Student: The target is a CRISPR type III-associated protein from Actinomycetes, possibly just one domain of it.

Target sequence: MRVTITFHGPFRIATGSGRPGIDAAVDRNSLLPASSLKGLMRDSAERLLPGLPRLVEAVFGGPRHPTAWGWDAARFTGEVPVVTTRARVRLDEESGAALRDHLMYGEEVWAHAAEFTVTQHGPLPETGGPPLDRDGQLAVLACAAAGVHSLGSGRRRGLGWVRWMPEDPGVDEELITRFTGLAEQWRNHQHA

The starting minibinder: MKFTKEDLEIIKKGKEFYEWPKENISLDLLEAFNEMDELLDLFDEHDDDEFDEVFDNIDEYLK

In silico complex, binder last:
Amino acid sequence: MRVTITFHGPFRIATGSGRPGIDAAVDRNSLLPASSLKGLMRDSAERLLPGLPRLVEAVFGGPRHPTAWGWDAARFTGEVPVVTTRARVRLDEESGAALRDHLMYGEEVWAHAAEFTVTQHGPLPETGGPPLDRDGQLAVLACAAAGVHSLGSGRRRGLGWVRWMPEDPGVDEELITRFTGLAEQWRNHQHA
Amino acid sequence: MKFTKEDLEIIKKGKEFYEWPKENISLDLLEAFNEMDELLDLFDEHDDDEFDEVFDNIDEYLK
């Protein structure tokens, strides 16, 4: 499956540590790593499949079995990404008021588009649930990708607005019908 | 650029999908994906700060 990403604003996938003068930094050598793409798709799948952690685990992996799928890192297309620094006022969490004399400095990534692939690297696991073949797993992956509209933290302040467009398969009425039917099968199976 | 009543309805619907509760299993995904596409188109047409203000406070703007 191939996924095209269009960026509708700057984004930041923080490294979890800052640098001198920068409170939230990005890794300039890995602006959009494969682990982040997988995590965003898993989070999307969890939102789209509420109460179905076994189905999400069957596709994305978990304690019982690894995922059969591999994510590559995104390849930016068109213009080269630009990293900028932006100052923000830190807000008090309880009041929402600005903290006096406090600025937070964060890096932001400006990009036009990117693409990445999700490929089958191993055999599909036996799930112990309803049958889940390659087409069923691809339906979950495609809908999860199409459901990603936020990238990283800070979406609220114009950060991380994205559109993800899967291909092979793409999301159409037939694929969505397959996805919802699969979700219903797994929900009925969970009923004891 | 100002937000029309139609724009506010687009924002309201898109926000409902974006904040969808994890317990809700009844979902029209085709409609939801189409509403999010409209939301992104609207976001592109407006200033980020103005859009975020209306997005966060949408119920106040619909009164």

Which site are we considering?

Tutor: A patch of helices, strands and loops that includes the target's His8, Leu48, His149, Trp161, Arg163 and Ile176. All structures and binding effects here are computed, not measured. The starting binder cannot be placed reliably on the target. We compare each variant with the template, the best design so far.

Student: What does F43I do, in the binder's second helix?

Tutor: It is predicted to bind more tightly and becomes the template. The binder now settles, with Ile43 against the target's Trp161. A compact hydrophobic side chain may fit there more easily than a ring.

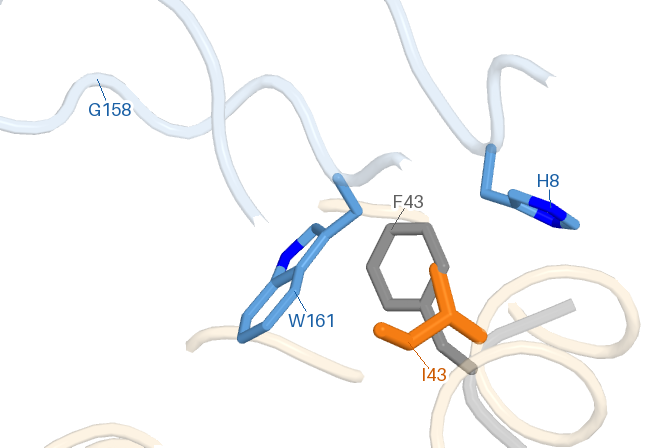
F43I near the target's His8 and Trp161, with the old side chain gray, the new one orange and target residues blue. Here and below, any dashes link polar atoms that lie close in one sampled model; a bond that most other predictions lack is treated as absent in the text.

Student: And D52V, in the third helix?

Tutor: Predicted affinity is far lower, and the placement becomes uncertain. Asp52 has no stable contact to lose, so contacts don't explain this, though its charge may suit nearby target arginines.

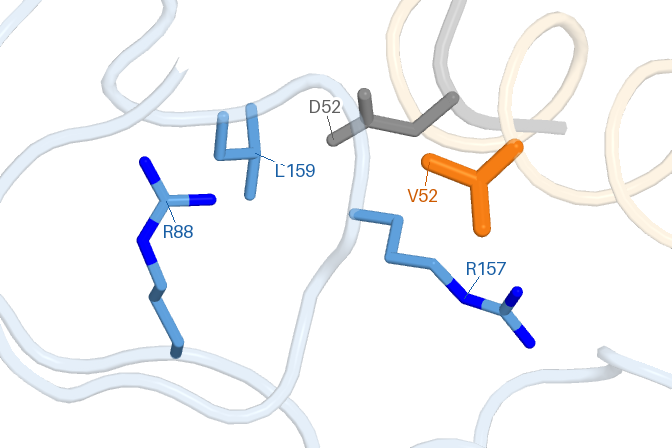
D52V beside the target's Arg88, Arg157 and Leu159.

Student: What about D49Y?

Tutor: The modelled interaction is about the same. Tyr49 hydrogen-bonds to the target's Arg86, where aspartate had no regular partner, but the template stays.

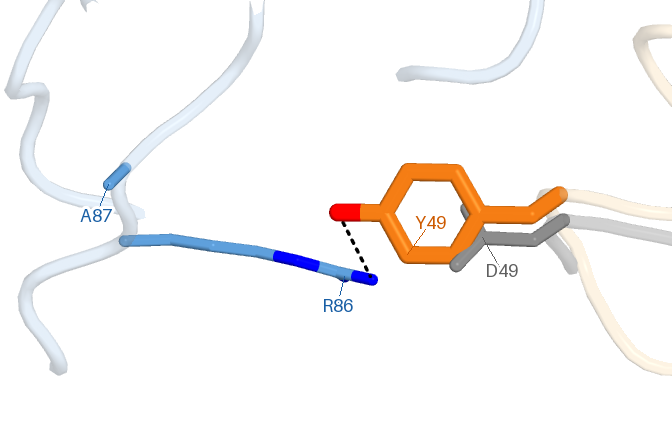
D49Y with the target's Arg86 and Ala87.

Student: How does F33I fare, in the second helix?

Tutor: It underperforms in silico. Phe33 covers the target's Ala146, Gly147, Val171 and Ile176, while isoleucine only grazes the patch. The binder's Phe17 and Tyr18 also lose hydrogen bonds. The broad ring seems to fill this surface better.

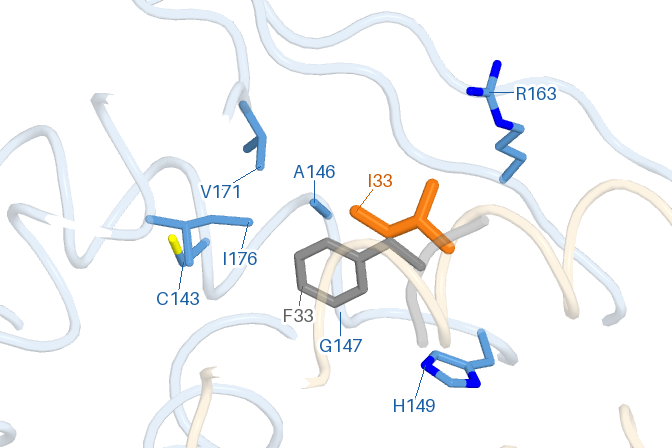
F33I among target residues including Ala146, Gly147, Val171 and Ile176.

Student: And F17V with I43N?

Tutor: The pair is far inferior by the score, with no dependable placement. In the template, first-helix Phe17 rests on the target's Leu48 and hydrogen-bonds through its backbone to Arg47, while Ile43 meets the target's Trp161. Losing either hydrophobic contact could be responsible.

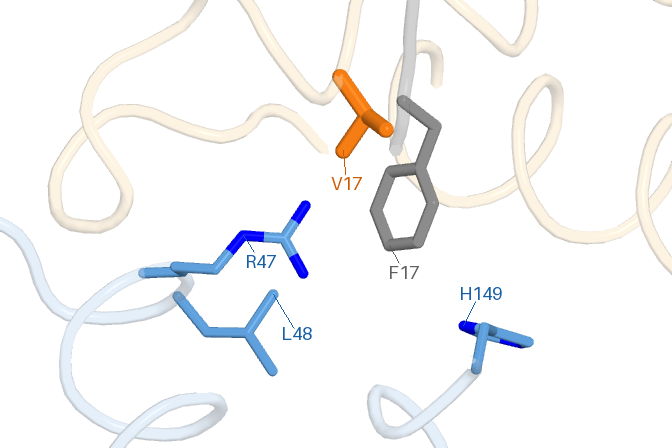
F17V, laid onto the earlier pose, near the target's Arg47, Leu48 and His149.

Student: What happens with F33M?

Tutor: The modelled interaction gets weaker. Methionine keeps the target's Ala146 and Val171 but loses Gly147 and Ile176, and the binder's Phe17 again loses its hydrogen bond. Hydrophobicity alone apparently cannot replace the ring's shape.

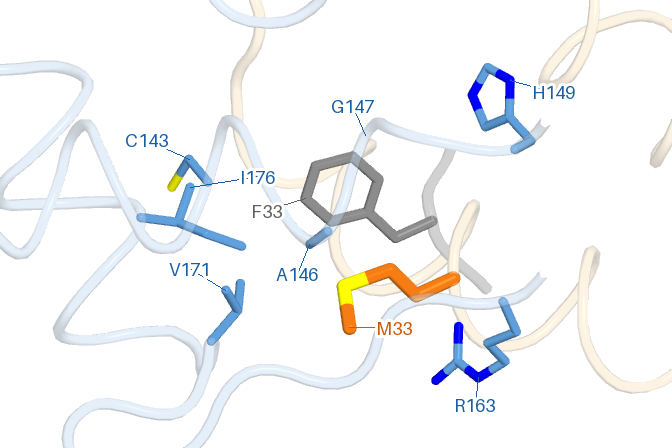
F33M near the target's Ala146, Gly147, Val171 and Ile176.

Student: And D52E?

Tutor: Predicted affinity is essentially unchanged, so Asp52 stays. Glutamate reaches the target, forming a salt bridge with Arg155 and a hydrogen bond to Trp161, but the binder's Trp20 leaves the target's Leu48. Tolerating glutamate but not valine suggests a preference for an acid here.

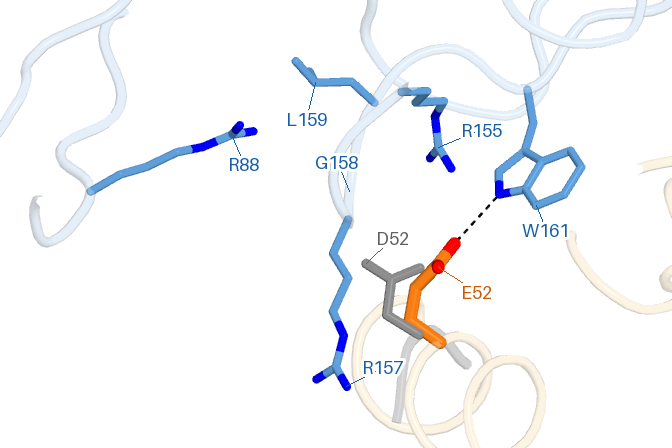
D52E with the target's Arg155, Arg157 and Trp161.

Student: What does I43Y give?

Tutor: It is predicted to bind far more weakly, and its position is unresolved. Like the original phenylalanine, tyrosine may be too bulky for the spot Ile43 occupies against the target's Trp161.

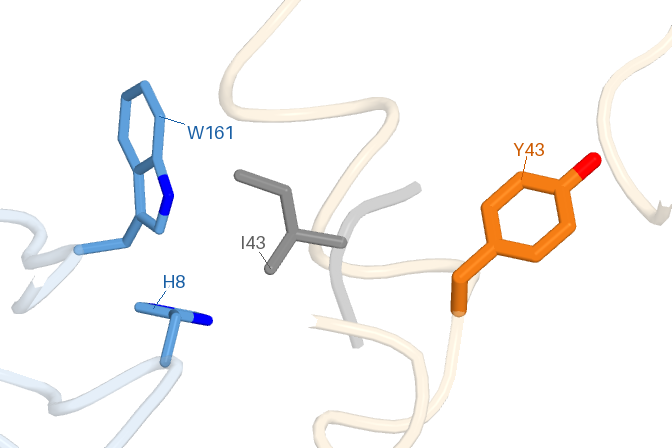
I43Y, laid onto the earlier pose, beside the target's His8 and Trp161.

Student: What about L30K, E35Y, M36H and D37H, all in the second helix?

Tutor: This variant outperforms in silico by a wide margin, and all four substitutions enter the template. Lys30 keeps leucine's packing on the target's Glu173 and Ile176, adding a salt bridge to Glu173. His36 lies against the target's His149, as methionine did, and adds a hydrogen bond to the backbone of Val162. His37 trades aspartate's salt bridge with the target's Arg163 for a hydrogen bond. Position 35 has no lasting contact either way. This comparison cannot divide the credit.

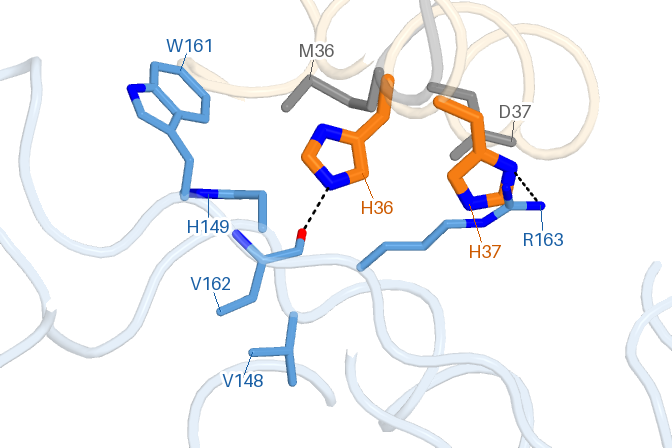
M36H and D37H facing the target's His149, Val162 and Arg163.

Student: And G14A, in the first helix?

Tutor: Predicted affinity is higher, so Ala14 is kept. Neither residue holds a target contact, and the binder's Phe17 even loses touch with the target's His149. Alanine favors helices more than glycine does, so it may steady the fold.

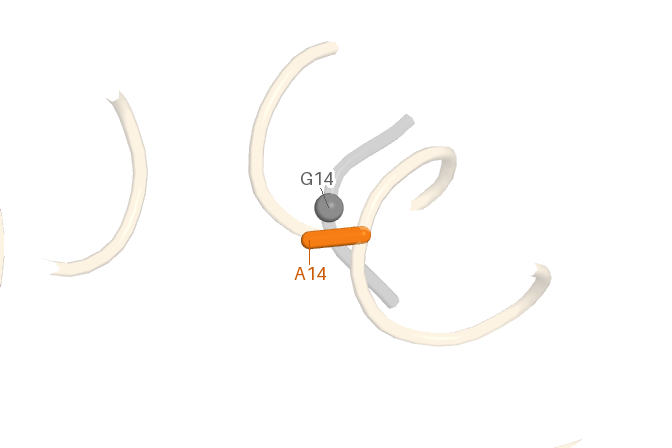
G14A, with no target residue close enough to draw.

Student: How about K22L, L29I, L39E and D44L?

Tutor: The modelled interaction gets much weaker, and the binder shifts. Ile29 loses leucine's contact with the target's Ile176, Glu39 only brushes the target's Trp161 where leucine packed, and Leu44 cannot keep aspartate's hydrogen bond to the target's His8. Loop residue Leu22 gains just marginal contacts. Any of these could contribute.

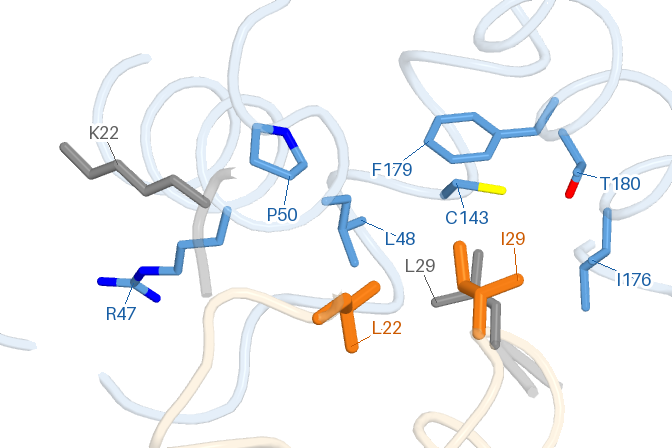
L29I and K22L near the target's Arg47, Leu48, Ile176 and Phe179.

Student: And E23M, L29M, L40E and D52W?

Tutor: They are far inferior by the score, leaving no trustworthy pose. In the template, Leu29 touches the target's Leu48, Ile176 and Phe179, and Leu40 sits against its His8, Trp161 and Arg163. Burying a charge at 40 could be costly, as could losing the acid at 52, but neither is isolated.

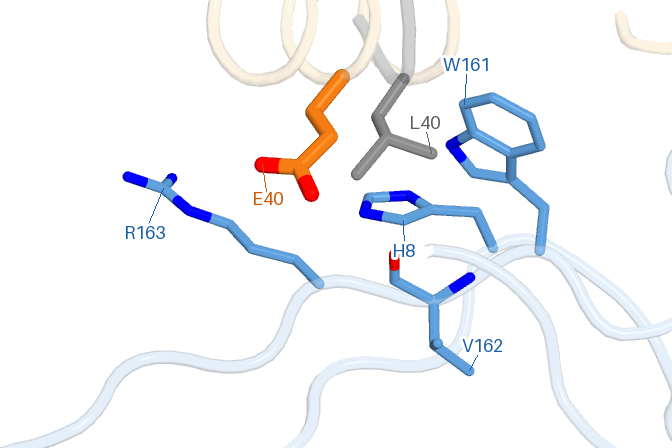
L40E beside the target's His8, Trp161, Val162 and Arg163.

Student: What comes of W20Q, E23M, H36V and H37E?

Tutor: That variant is predicted to bind much more weakly, in a shifted position. Gln20 gives up tryptophan's contact with the target's Leu48, which Met23 now touches. Val36 loses both of histidine's partners. Glu37 forms a salt bridge with the target's Arg163, which apparently cannot make up for the other changes.

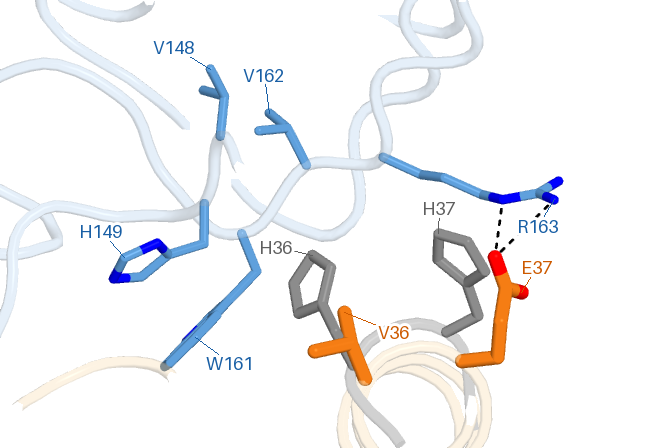
H36V and H37E near the target's His149, Val162 and Arg163.

Student: And K22E, F33I, L40M and F55R?

Tutor: The set underperforms badly in silico, without a settled placement. It replaces the binder's Phe33, Leu40 and Phe55, the last two packed against the target's Trp161. F33I was unfavorable alone, but the others' shares are unknown.

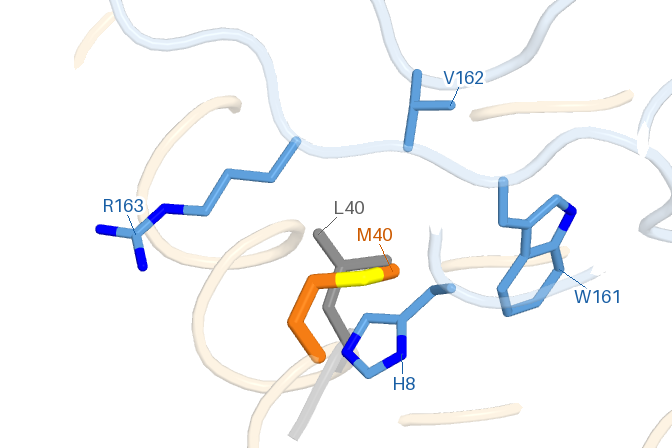
L40M with the target's His8, Trp161, Val162 and Arg163.

Student: What does H36M do by itself?

Tutor: Predicted affinity is much lower. Methionine still meets the target's His149 but cannot make histidine's hydrogen bond to the Val162 backbone. This reversal isolates His36 as important in the template, probably through that bond.

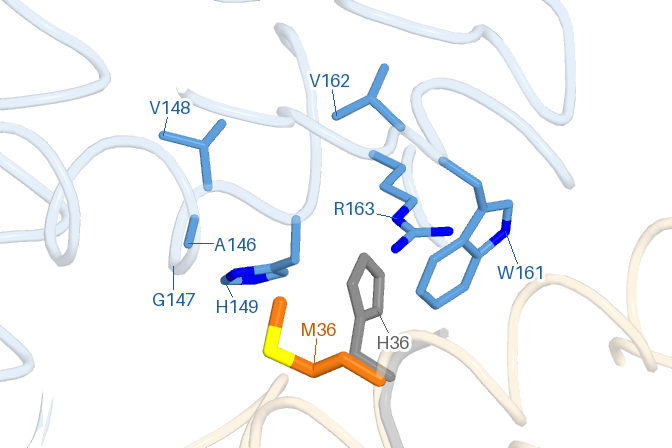
H36M near the target's His149, Trp161 and Val162.

Student: And K22G with E38K?

Tutor: The pair is superior by the score, and both are carried forward. Neither position contacts the target consistently, before or after, so the interface offers no explanation. Glycine might ease the binder's loop, and Lys38 might offset its many acids.

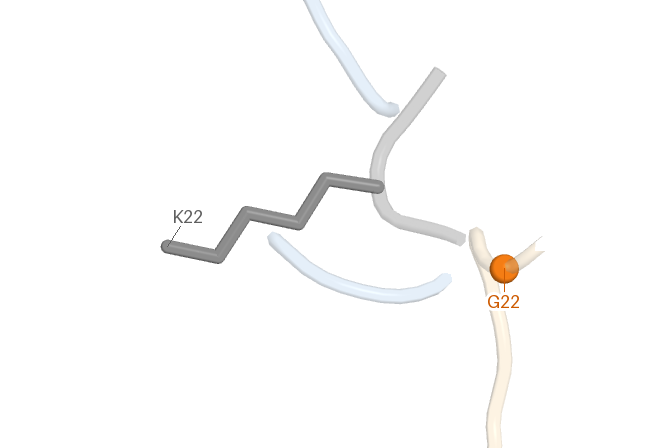
K22G, with the old binder laid onto the new pose and no target residue close enough to draw.

Student: What about E19Q, in the first helix?

Tutor: The modelled interaction is about level, so Glu19 stays. Neither side chain has a steady target partner, and the charge seems to matter little.

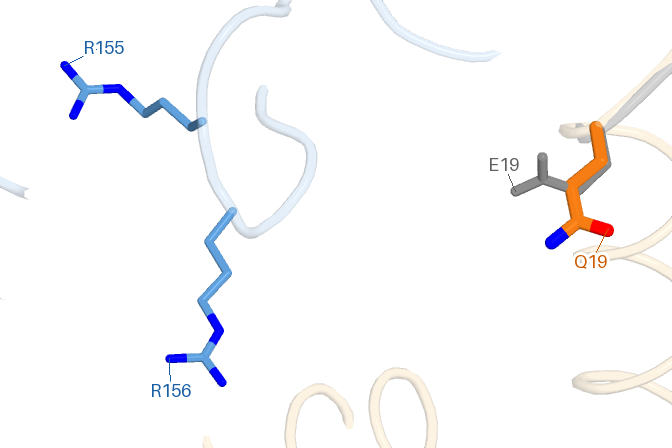
E19Q with the target's Arg155 and Arg156.

Student: Which design is best overall?

Tutor: The template carrying G14A, K22G, L30K, E35Y, M36H, D37H, E38K and F43I. It far outperforms the start in silico, and its interface is predicted with confidence.

Its sequence: MKFTKEDLEIIKKAKEFYEWPGENISLDLKEAFNYHHKLLDLIDEHDDDEFDEVFDNIDEYLK

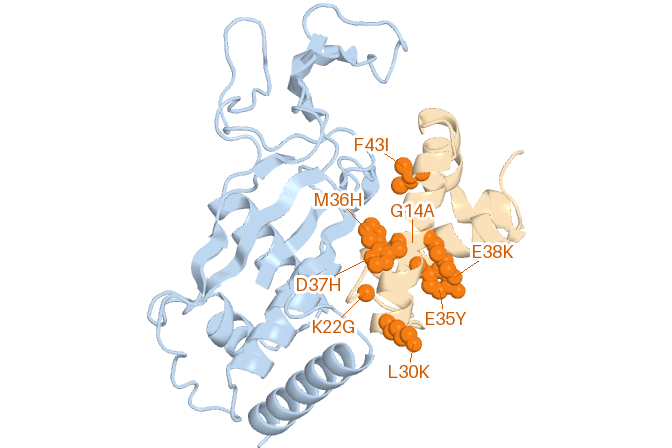
The final complex, with the target pale blue, the binder pale orange and side chains that differ from the start as orange spheres.

Student: So what does this target want?

Tutor: The predictions favor a hydrophobic face, mostly on the binder's second helix, with a few well-placed polar groups. Single substitutions support an aromatic ring at 33 over the target's Ala146 and Gly147, compact isoleucine at 43 against its Trp161, and histidine at 36 bonding to its Val162 backbone. They also favor alanine at 14 and an acid at 52.

Less directly tested are the binder's Tyr18, Leu39, Leu40 and Phe55 around the target's Trp161, and its Phe17, Trp20 and Leu29 on the target's Leu48. The binder's Lys30, His37 and Asp44 pair with the target's Glu173, Arg163 and His8, respectively.

The predictions argue against aromatic rings at 43, isoleucine or methionine at 33, methionine at 36 and valine at 52, and more tentatively against charges at 39, 40 or 55. Extra polar contacts at the edge, as from the binder's Tyr49 or Glu52, bring no predicted gain.